The target is a YCII-related domain-containing protein from Actinomycetes, possibly just one domain of it, with this sequence: MFAVELAFAPAPERLAARPAHRETLARLHADGHLAAAGPWADDTGALLLFTVDRARLDEILHEDPYYYRTPGVAVRSVREWTPVVGPAPISPAPPPGAGVPSPPTPR

Its site is a helical stretch, where nonpolar side chains lie beside arginines, together with an acidic loop. The binder is a nanobody that starts as: QVQLQESGGGLVQAGGSLRLSCAASGNISSDTLLGWYRQAPGKEREFVAGILGGVTFYADSVKGRFTISRDNAKNTVYLQMNSLKPEDTAVYYCAALPRGEPADYWGQGTQVTVSS

Here is the predicted structure of the unmutated complex.
């Protein structure tokens, strides 16, 4: 999995772009490419958890204008991680006997 | 909860004008973007104009032709659309996009058709 962390600066362009970005996230989630996404409680950034390989992740991050072409959004980090417990699987091959974490906070 | 209701759409000749209105019910924070989006057939919804904390901003395709304004007393947002072109033909949606909330709020949409 890849954890993508965003940082937000005050820019109305970020809010204006948010609906299209959230529609893209909903499609990625339905397709099993995104496990969870949402802003921090103080709205200073967001965390996104992708279930794709790095090549597909790089395509996703460049296709959606939110990450690199939207004022007020910066990609703070992209890190691979291996969950020992995870959210409910929505991928084609769920792990045997996997625990189900609390539902993630939306967007 | 915010509820939004658009009015003022219709058919107009190219070069003409329309004024859209969006009445908002409920409390709207100063951190909420109020704005207009549009969706033409076969296209994705796109940003048109917004107002946040008294600051207005516009998509490049409408700058100089469209003006957004707000009547705080009536809790109503207006879009004055001048010099309309056939490519402005779309369903226009009013939106309220609060900062720090998970939900965005949308009106039902109003059709704008610009004939050549």
């Amino acid at each position: 999995m890849f954890a993508v962390e965003l940082a937000f600066a005050p820019a109305p362009e970020r809010l204006a772009a948010r609906p299209a970005h959230r529609e893209t996230l909903a499609r990625l989630h339905a397709d099993g490419h995104l496990a969870a996404a949402g802003p921090w409680a103080d709205d200073t950034g967001a965390l996104l958890l992708f279930t794709v390989d790095r090549a597909r992740l790089d395509e996703i991050l460049h296709e959606d204008p939110y990450y690199y072409r939207t004022p007020g959004v910066a990609v703070r980090s992209v890190r691979e991680w291996t969950p020992v417990v995870g959210p409910a699987p929505i991928s084609p091959a769920p792990p045997p006997g996997a625990g189900v974490p609390s539902p993630p906070t939306p967007r | 909860q915010v509820q939004l209701q658009e009015s003022g759409g219709g058919l107009v000749q190219a070069g003409g004008s329309l004024r859209l209105s969006c009445a908002a019910s409920g409390n709207i924070s100063s951190d909420t973007l109020l704005g207009w989006y549009r969706q033409a057939p076969g296209k994705e919804r796109e940003f048109v104009a917004g107002i946040l904390g008294g600051v207005t901003f516009y998509a490049d395709s409408v700058k100089g032709r469209f003006t957004i304004s707000r009547d705080n007393a009536k809790n109503t947002v207006y879009l004055q659309m001048n010099s309309l072109k056939p490519e402005d033909t779309a369903v226009y949606y009013c939106a309220a996009l609060p900062r720090g909330e998970p939900a965005d709020y949308w009106g039902q949409g109003t059709q704008v058709t610009v004939s050549s």

Numbering runs sequentially along each chain, without an antibody scheme. At the outset, binder Leu33, Tyr37, Phe47, Leu52, Phe57, Leu97 and Trp106 cover target Pro12, Leu15, Ala16 and Pro19, while the CDR3 loop makes polar contacts with target Arg18, Arg22 and Asp43. Each candidate mutates the incumbent, the best binder so far, and is compared with it. All structures and binding effects here are computed, not measured.

What happens when phenylalanine 57 goes to tyrosine and aspartate 104 to asparagine?

Prediction: The candidate ranks lower. Binder Phe57, in CDR2, rests on target Pro12 and Ala16, and binder Asp104, in CDR3, forms salt bridges with target Arg18 and Arg22. The mutant cannot be placed reliably. Either the added hydroxyl or the lost charge could be responsible.

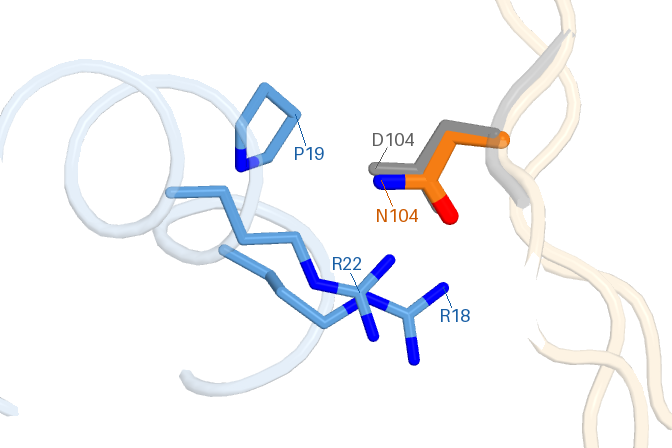
Aspartate 104 to asparagine, overlaid on the earlier pose, with the old side chain gray, the new one orange, and target Arg18, Pro19 and Arg22 blue. The close-ups each come from a single predicted structure, whose polar contacts are dashed; only those that persist from model to model count as bonds in the text.

What about leucine 97 to isoleucine, in CDR3?

Prediction: It ranks higher and becomes the incumbent. Leucine touches target Pro19, whereas isoleucine also reaches Leu15, so branching nearer the backbone seems to fit this nonpolar patch. Binder Arg99 gains a backbone hydrogen bond to target Arg18, though binder Tyr37 stops packing against target Ala16.

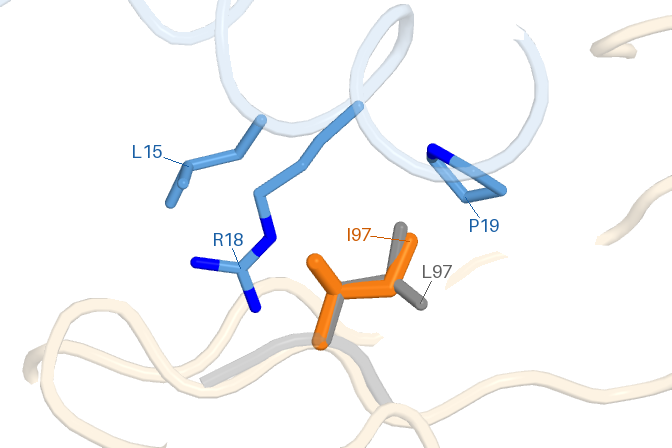
Leucine 97 to isoleucine near target Leu15, Arg18 and Pro19, with the old binder overlaid on the new pose.

How does CDR1 respond to leucine 33 to tryptophan?

Prediction: This candidate ranks far lower. Leucine sits against target Leu15 and Ala16, and with tryptophan no dependable complex emerges. The large ring probably does not fit that space.

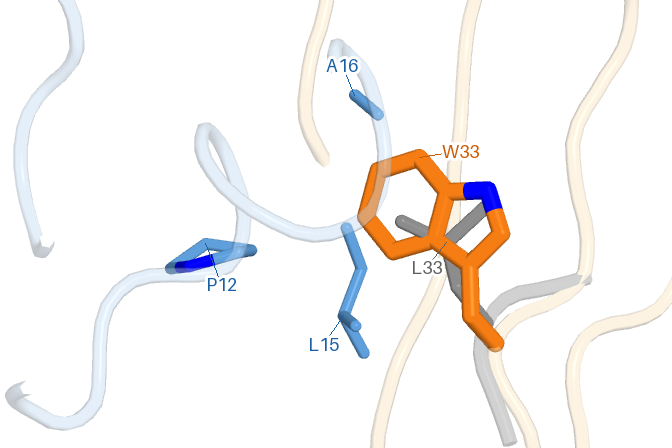
Leucine 33 to tryptophan, overlaid on the earlier pose beside target Pro12, Leu15 and Ala16.

And leucine 33 to isoleucine?

Prediction: Again the ranking is far lower. Leucine's fit against target Leu15 and Ala16 gives way to an uncertain placement. Since these side chains are isomers, shape appears to matter here beyond size or hydrophobicity.

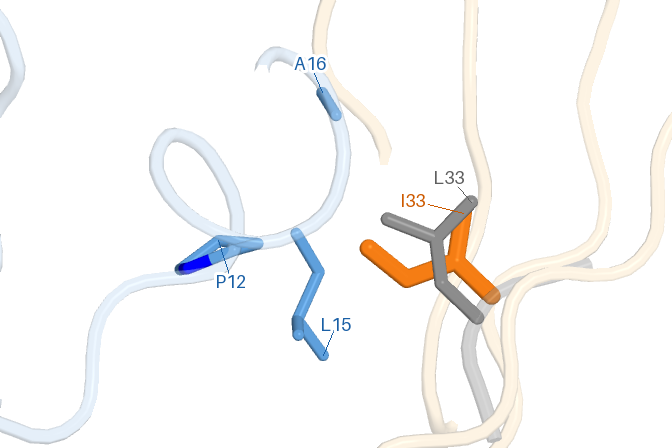
Leucine 33 to isoleucine beside target Pro12, Leu15 and Ala16.

What comes of pairing leucine 33 to methionine with leucine 52 to arginine?

Prediction: The pair ranks far lower. Binder Leu33 covers target Leu15 and Ala16, and binder Leu52, in CDR2, covers target Pro12. The mutant has no trustworthy arrangement. A charge beside nonpolar proline may be costly, but methionine's share cannot be separated.

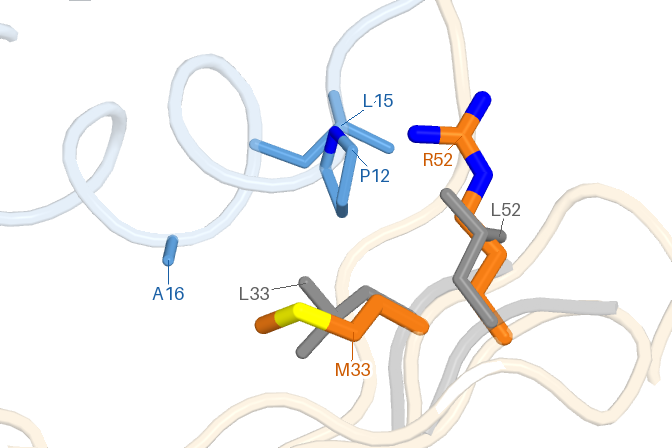
Leucine 33 to methionine and leucine 52 to arginine, overlaid on the earlier pose near target Pro12, Leu15 and Ala16.

What if CDR3 takes proline 98 to glutamine and proline 102 to serine?

Prediction: The result ranks far lower. The prolines make backbone hydrogen bonds to target Arg18 and Arg22, respectively, and without them the binder's position is unresolved. Proline restricts the backbone, so one or both may hold the loop in shape.

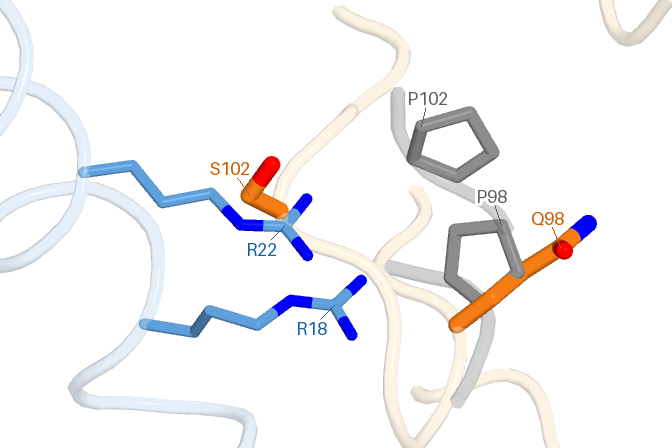
Proline 98 to glutamine and proline 102 to serine, overlaid on the earlier pose near target Arg18 and Arg22.

How does glutamate 101 to proline fare in the same loop?

Prediction: It ranks lower. Glutamate only grazes target Arg18 and Arg22, and proline makes no lasting contact. Binder Arg99 also leaves target Leu15, and binder Pro102 loses its hydrogen bond to target Arg22, suggesting that the new ring distorts the loop.

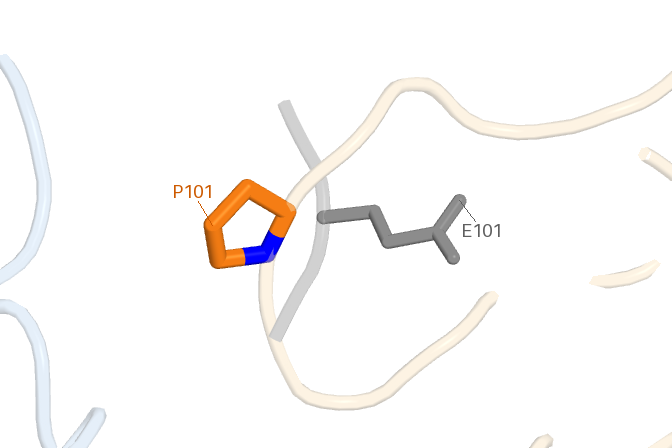
Glutamate 101 to proline, with no target residue near enough to draw.

Where do leucine 34 to methionine and isoleucine 97 to leucine lead?

Prediction: Together they rank far lower. Binder Leu34, in CDR1, has no persistent target contact, while binder Ile97 lies against target Leu15 and Pro19. The candidate cannot be positioned with confidence, which might reflect poorer packing, a disturbance within the nanobody, or both.

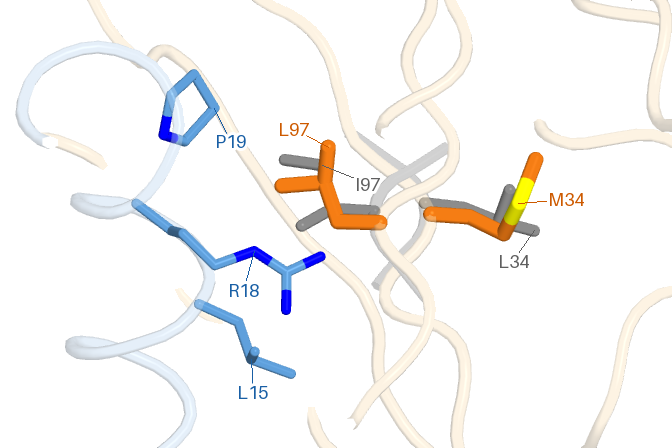
Isoleucine 97 to leucine and leucine 34 to methionine, with target Leu15, Arg18 and Pro19.

What does glutamate 101 to histidine do?

Prediction: The ranking is about level, and the incumbent stays. In place of glutamate's faint contact with target Arg18 and Arg22, histidine makes a backbone hydrogen bond to Arg22. Binder Arg99 meanwhile loses its bond to target Arg18, so gain and loss may cancel.

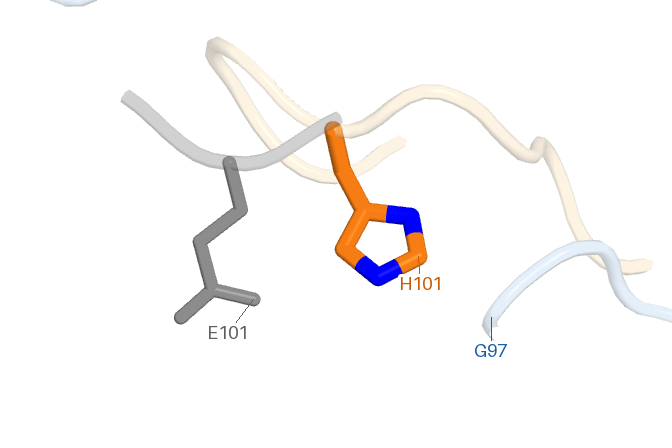
Glutamate 101 to histidine, with target Gly97.

What follows from phenylalanine 57 to isoleucine, in CDR2?

Prediction: This ranks far higher, and Ile57 joins Ile97 in the incumbent. Phenylalanine contacts target Pro12 and Ala16, whereas isoleucine contacts Pro12 and Glu13. A compact aliphatic side chain may settle against this end of the helix better than a flat ring.

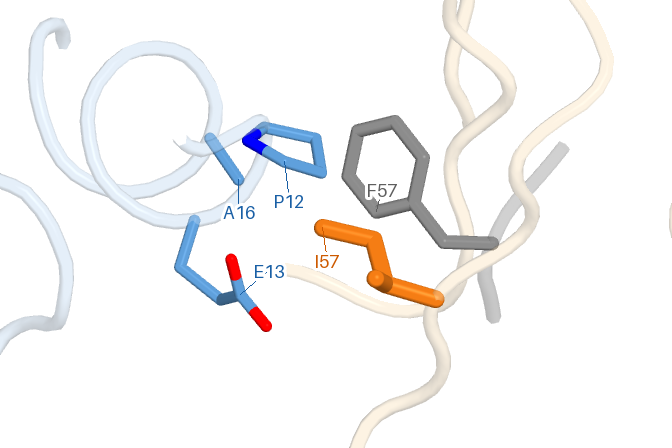
Phenylalanine 57 to isoleucine beside target Pro12, Glu13 and Ala16.

And nearby, valine 55 to glycine?

Prediction: Glycine ranks lower. Valine brushes target Pro12, and glycine keeps no regular contact. So small a loss hardly explains the result, though glycine may also loosen CDR2.

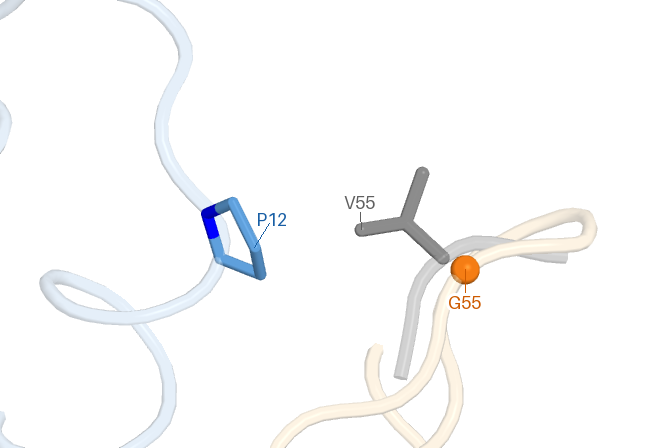
Valine 55 to glycine near target Pro12.

What does isoleucine 97 to leucine do by itself?

Prediction: The reversal ranks lower. Leucine keeps target Pro19 but gives up Leu15, which supports the idea that isoleucine's advantage lies in spanning them.

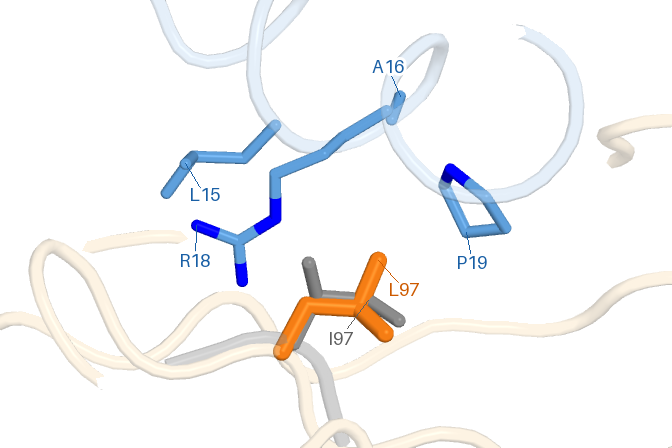
Isoleucine 97 to leucine near target Leu15, Ala16, Arg18 and Pro19.

How about aspartate 104 to glutamine?

Prediction: The candidate ranks far lower. Aspartate pairs with target Arg18 and Arg22, and with glutamine no reliable complex is found. A longer, neutral amide can form hydrogen bonds but not salt bridges, so the missing charge is a likely cause.

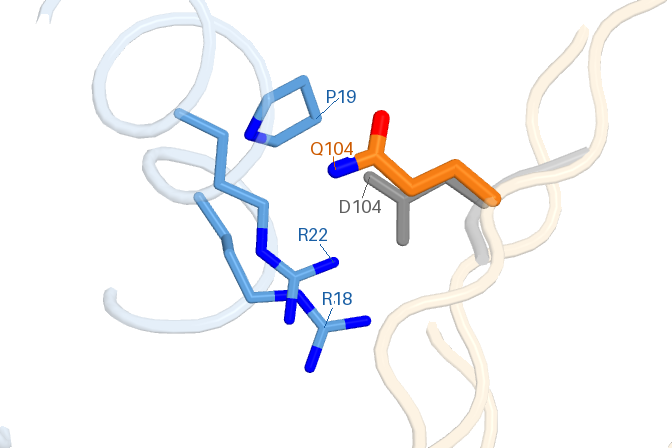
Aspartate 104 to glutamine, overlaid on the earlier pose near target Arg18, Pro19 and Arg22.

What happens in CDR3 with glycine 100 to arginine and alanine 103 to methionine?

Prediction: The combination ranks higher, and both mutations carry forward. Glycine has no stable contact, whereas arginine skims target Asp42 and Asp43. Methionine loses alanine's light touch on target Arg22, and binder Tyr37 comes off target Pro19. Attraction to the acidic loop is plausible, but neither mutation can be credited alone.

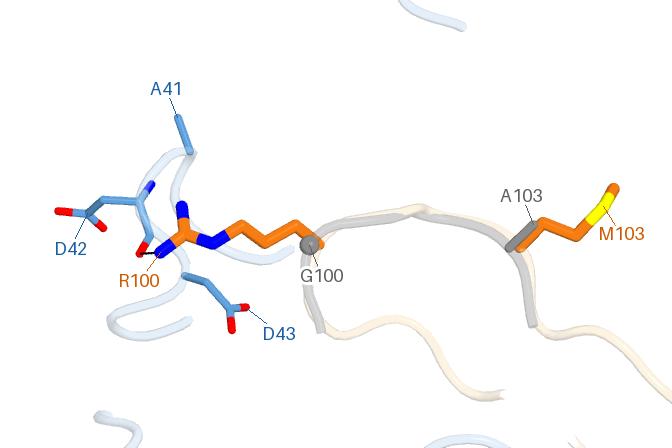
Glycine 100 to arginine and alanine 103 to methionine, with target Ala41, Asp42 and Asp43.

What of isoleucine 57 to phenylalanine with aspartate 104 to glycine?

Prediction: This pair ranks far lower. In the incumbent, Ile57 meets target Pro12 and Glu13, and Asp104 now bridges to target Arg18. The mutant's placement is uncertain. Earlier candidates suggest that both the restored ring and the lost charge could hurt.

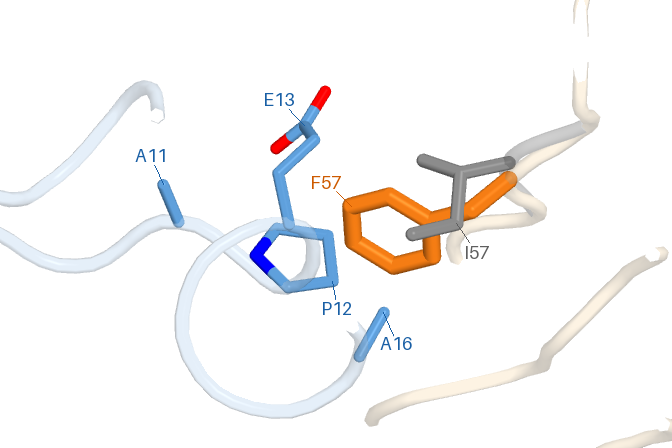
Isoleucine 57 to phenylalanine, overlaid on the earlier pose near target Ala11, Pro12, Glu13 and Ala16.

How do leucine 33 to methionine and proline 102 to glutamate fare together?

Prediction: They rank lower. Methionine keeps leucine's contacts with target Leu15 and Ala16, and binder Tyr37 regains target Pro19, but glutamate loses proline's backbone hydrogen bond to target Arg22. That points toward position 102 without clearing methionine.

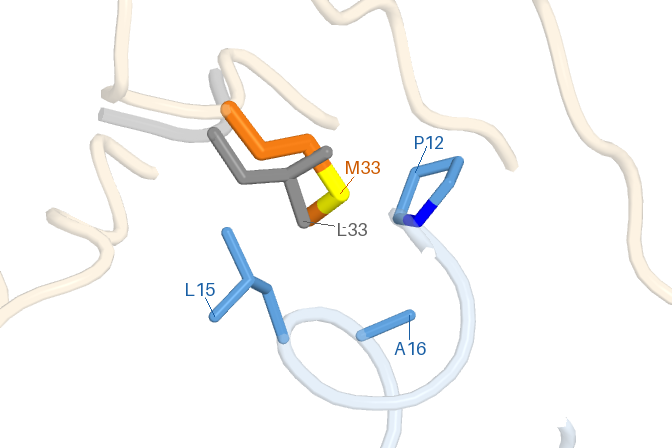
Leucine 33 to methionine beside target Pro12, Leu15 and Ala16.

What is the effect of leucine 52 to histidine?

Prediction: Histidine ranks lower. It retains target Pro12 and adds Leu15, while binder Tyr37 regains target Pro19, so the contacts do not explain the drop. Perhaps a polar side chain is unwelcome on this nonpolar surface, as the earlier arginine may have been.

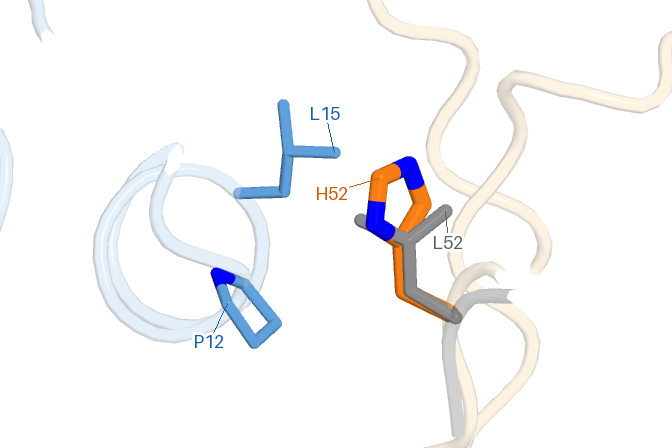
Leucine 52 to histidine beside target Pro12 and Leu15.

And arginine 99 to threonine, in CDR3?

Prediction: It ranks lower. Arginine lies against target Leu15 and Asp43 and forms a salt bridge with the latter, while threonine keeps only the backbone hydrogen bond to target Arg18. Arginine's reach and charge apparently outweigh any repulsion from nearby target Arg14.

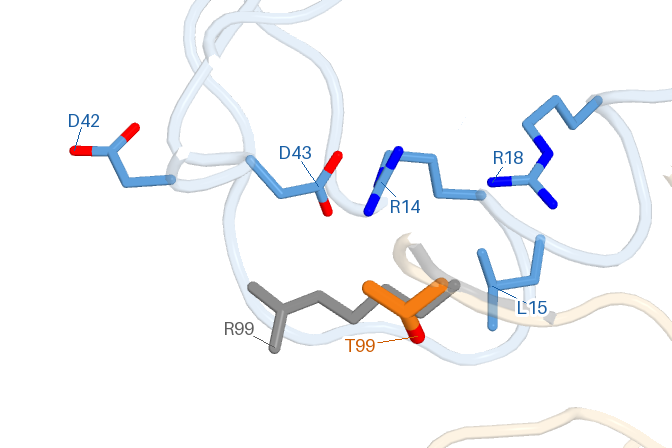
Arginine 99 to threonine among target Arg14, Leu15, Arg18, Asp42 and Asp43.

The best design overall carries phenylalanine 57 to isoleucine, leucine 97 to isoleucine, glycine 100 to arginine and alanine 103 to methionine. It ranks far higher than the start, has a confidently predicted interface, and reads: QVQLQESGGGLVQAGGSLRLSCAASGNISSDTLLGWYRQAPGKEREFVAGILGGVTIYADSVKGRFTISRDNAKNTVYLQMNSLKPEDTAVYYCAAIPRREPMDYWGQGTQVTVSS

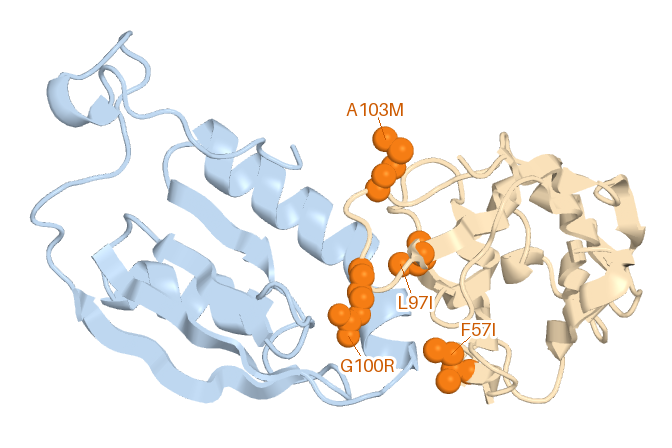
The final complex, with the target pale blue, the binder pale orange and the side chains that differ from the start as orange spheres.

What, then, does this target want? Over its Pro12, Leu15, Ala16 and Pro19, the predictions favor aliphatic side chains of particular shapes: leucine at binder positions 33 and 52, isoleucine at 57 and 97, and valine over glycine at 55. The framework adds support that no candidate tests, with Tyr37 and Phe47 at target Ala16, Trp106 on target Pro19, and Arg45 paired with target Glu23.

In CDR3, the predictions favor complementary charges, with binder Asp104 facing target Arg18 and binder Arg99 facing target Asp43. They also favor the binder's Arg100 and Met103 as a pair, and keeping its Pro98 and Pro102, whose backbones bond to the target's arginines. They argue against tryptophan or isoleucine at 33, polar residues at 52, an aromatic ring at 57, proline at 101 and a neutral residue at 104.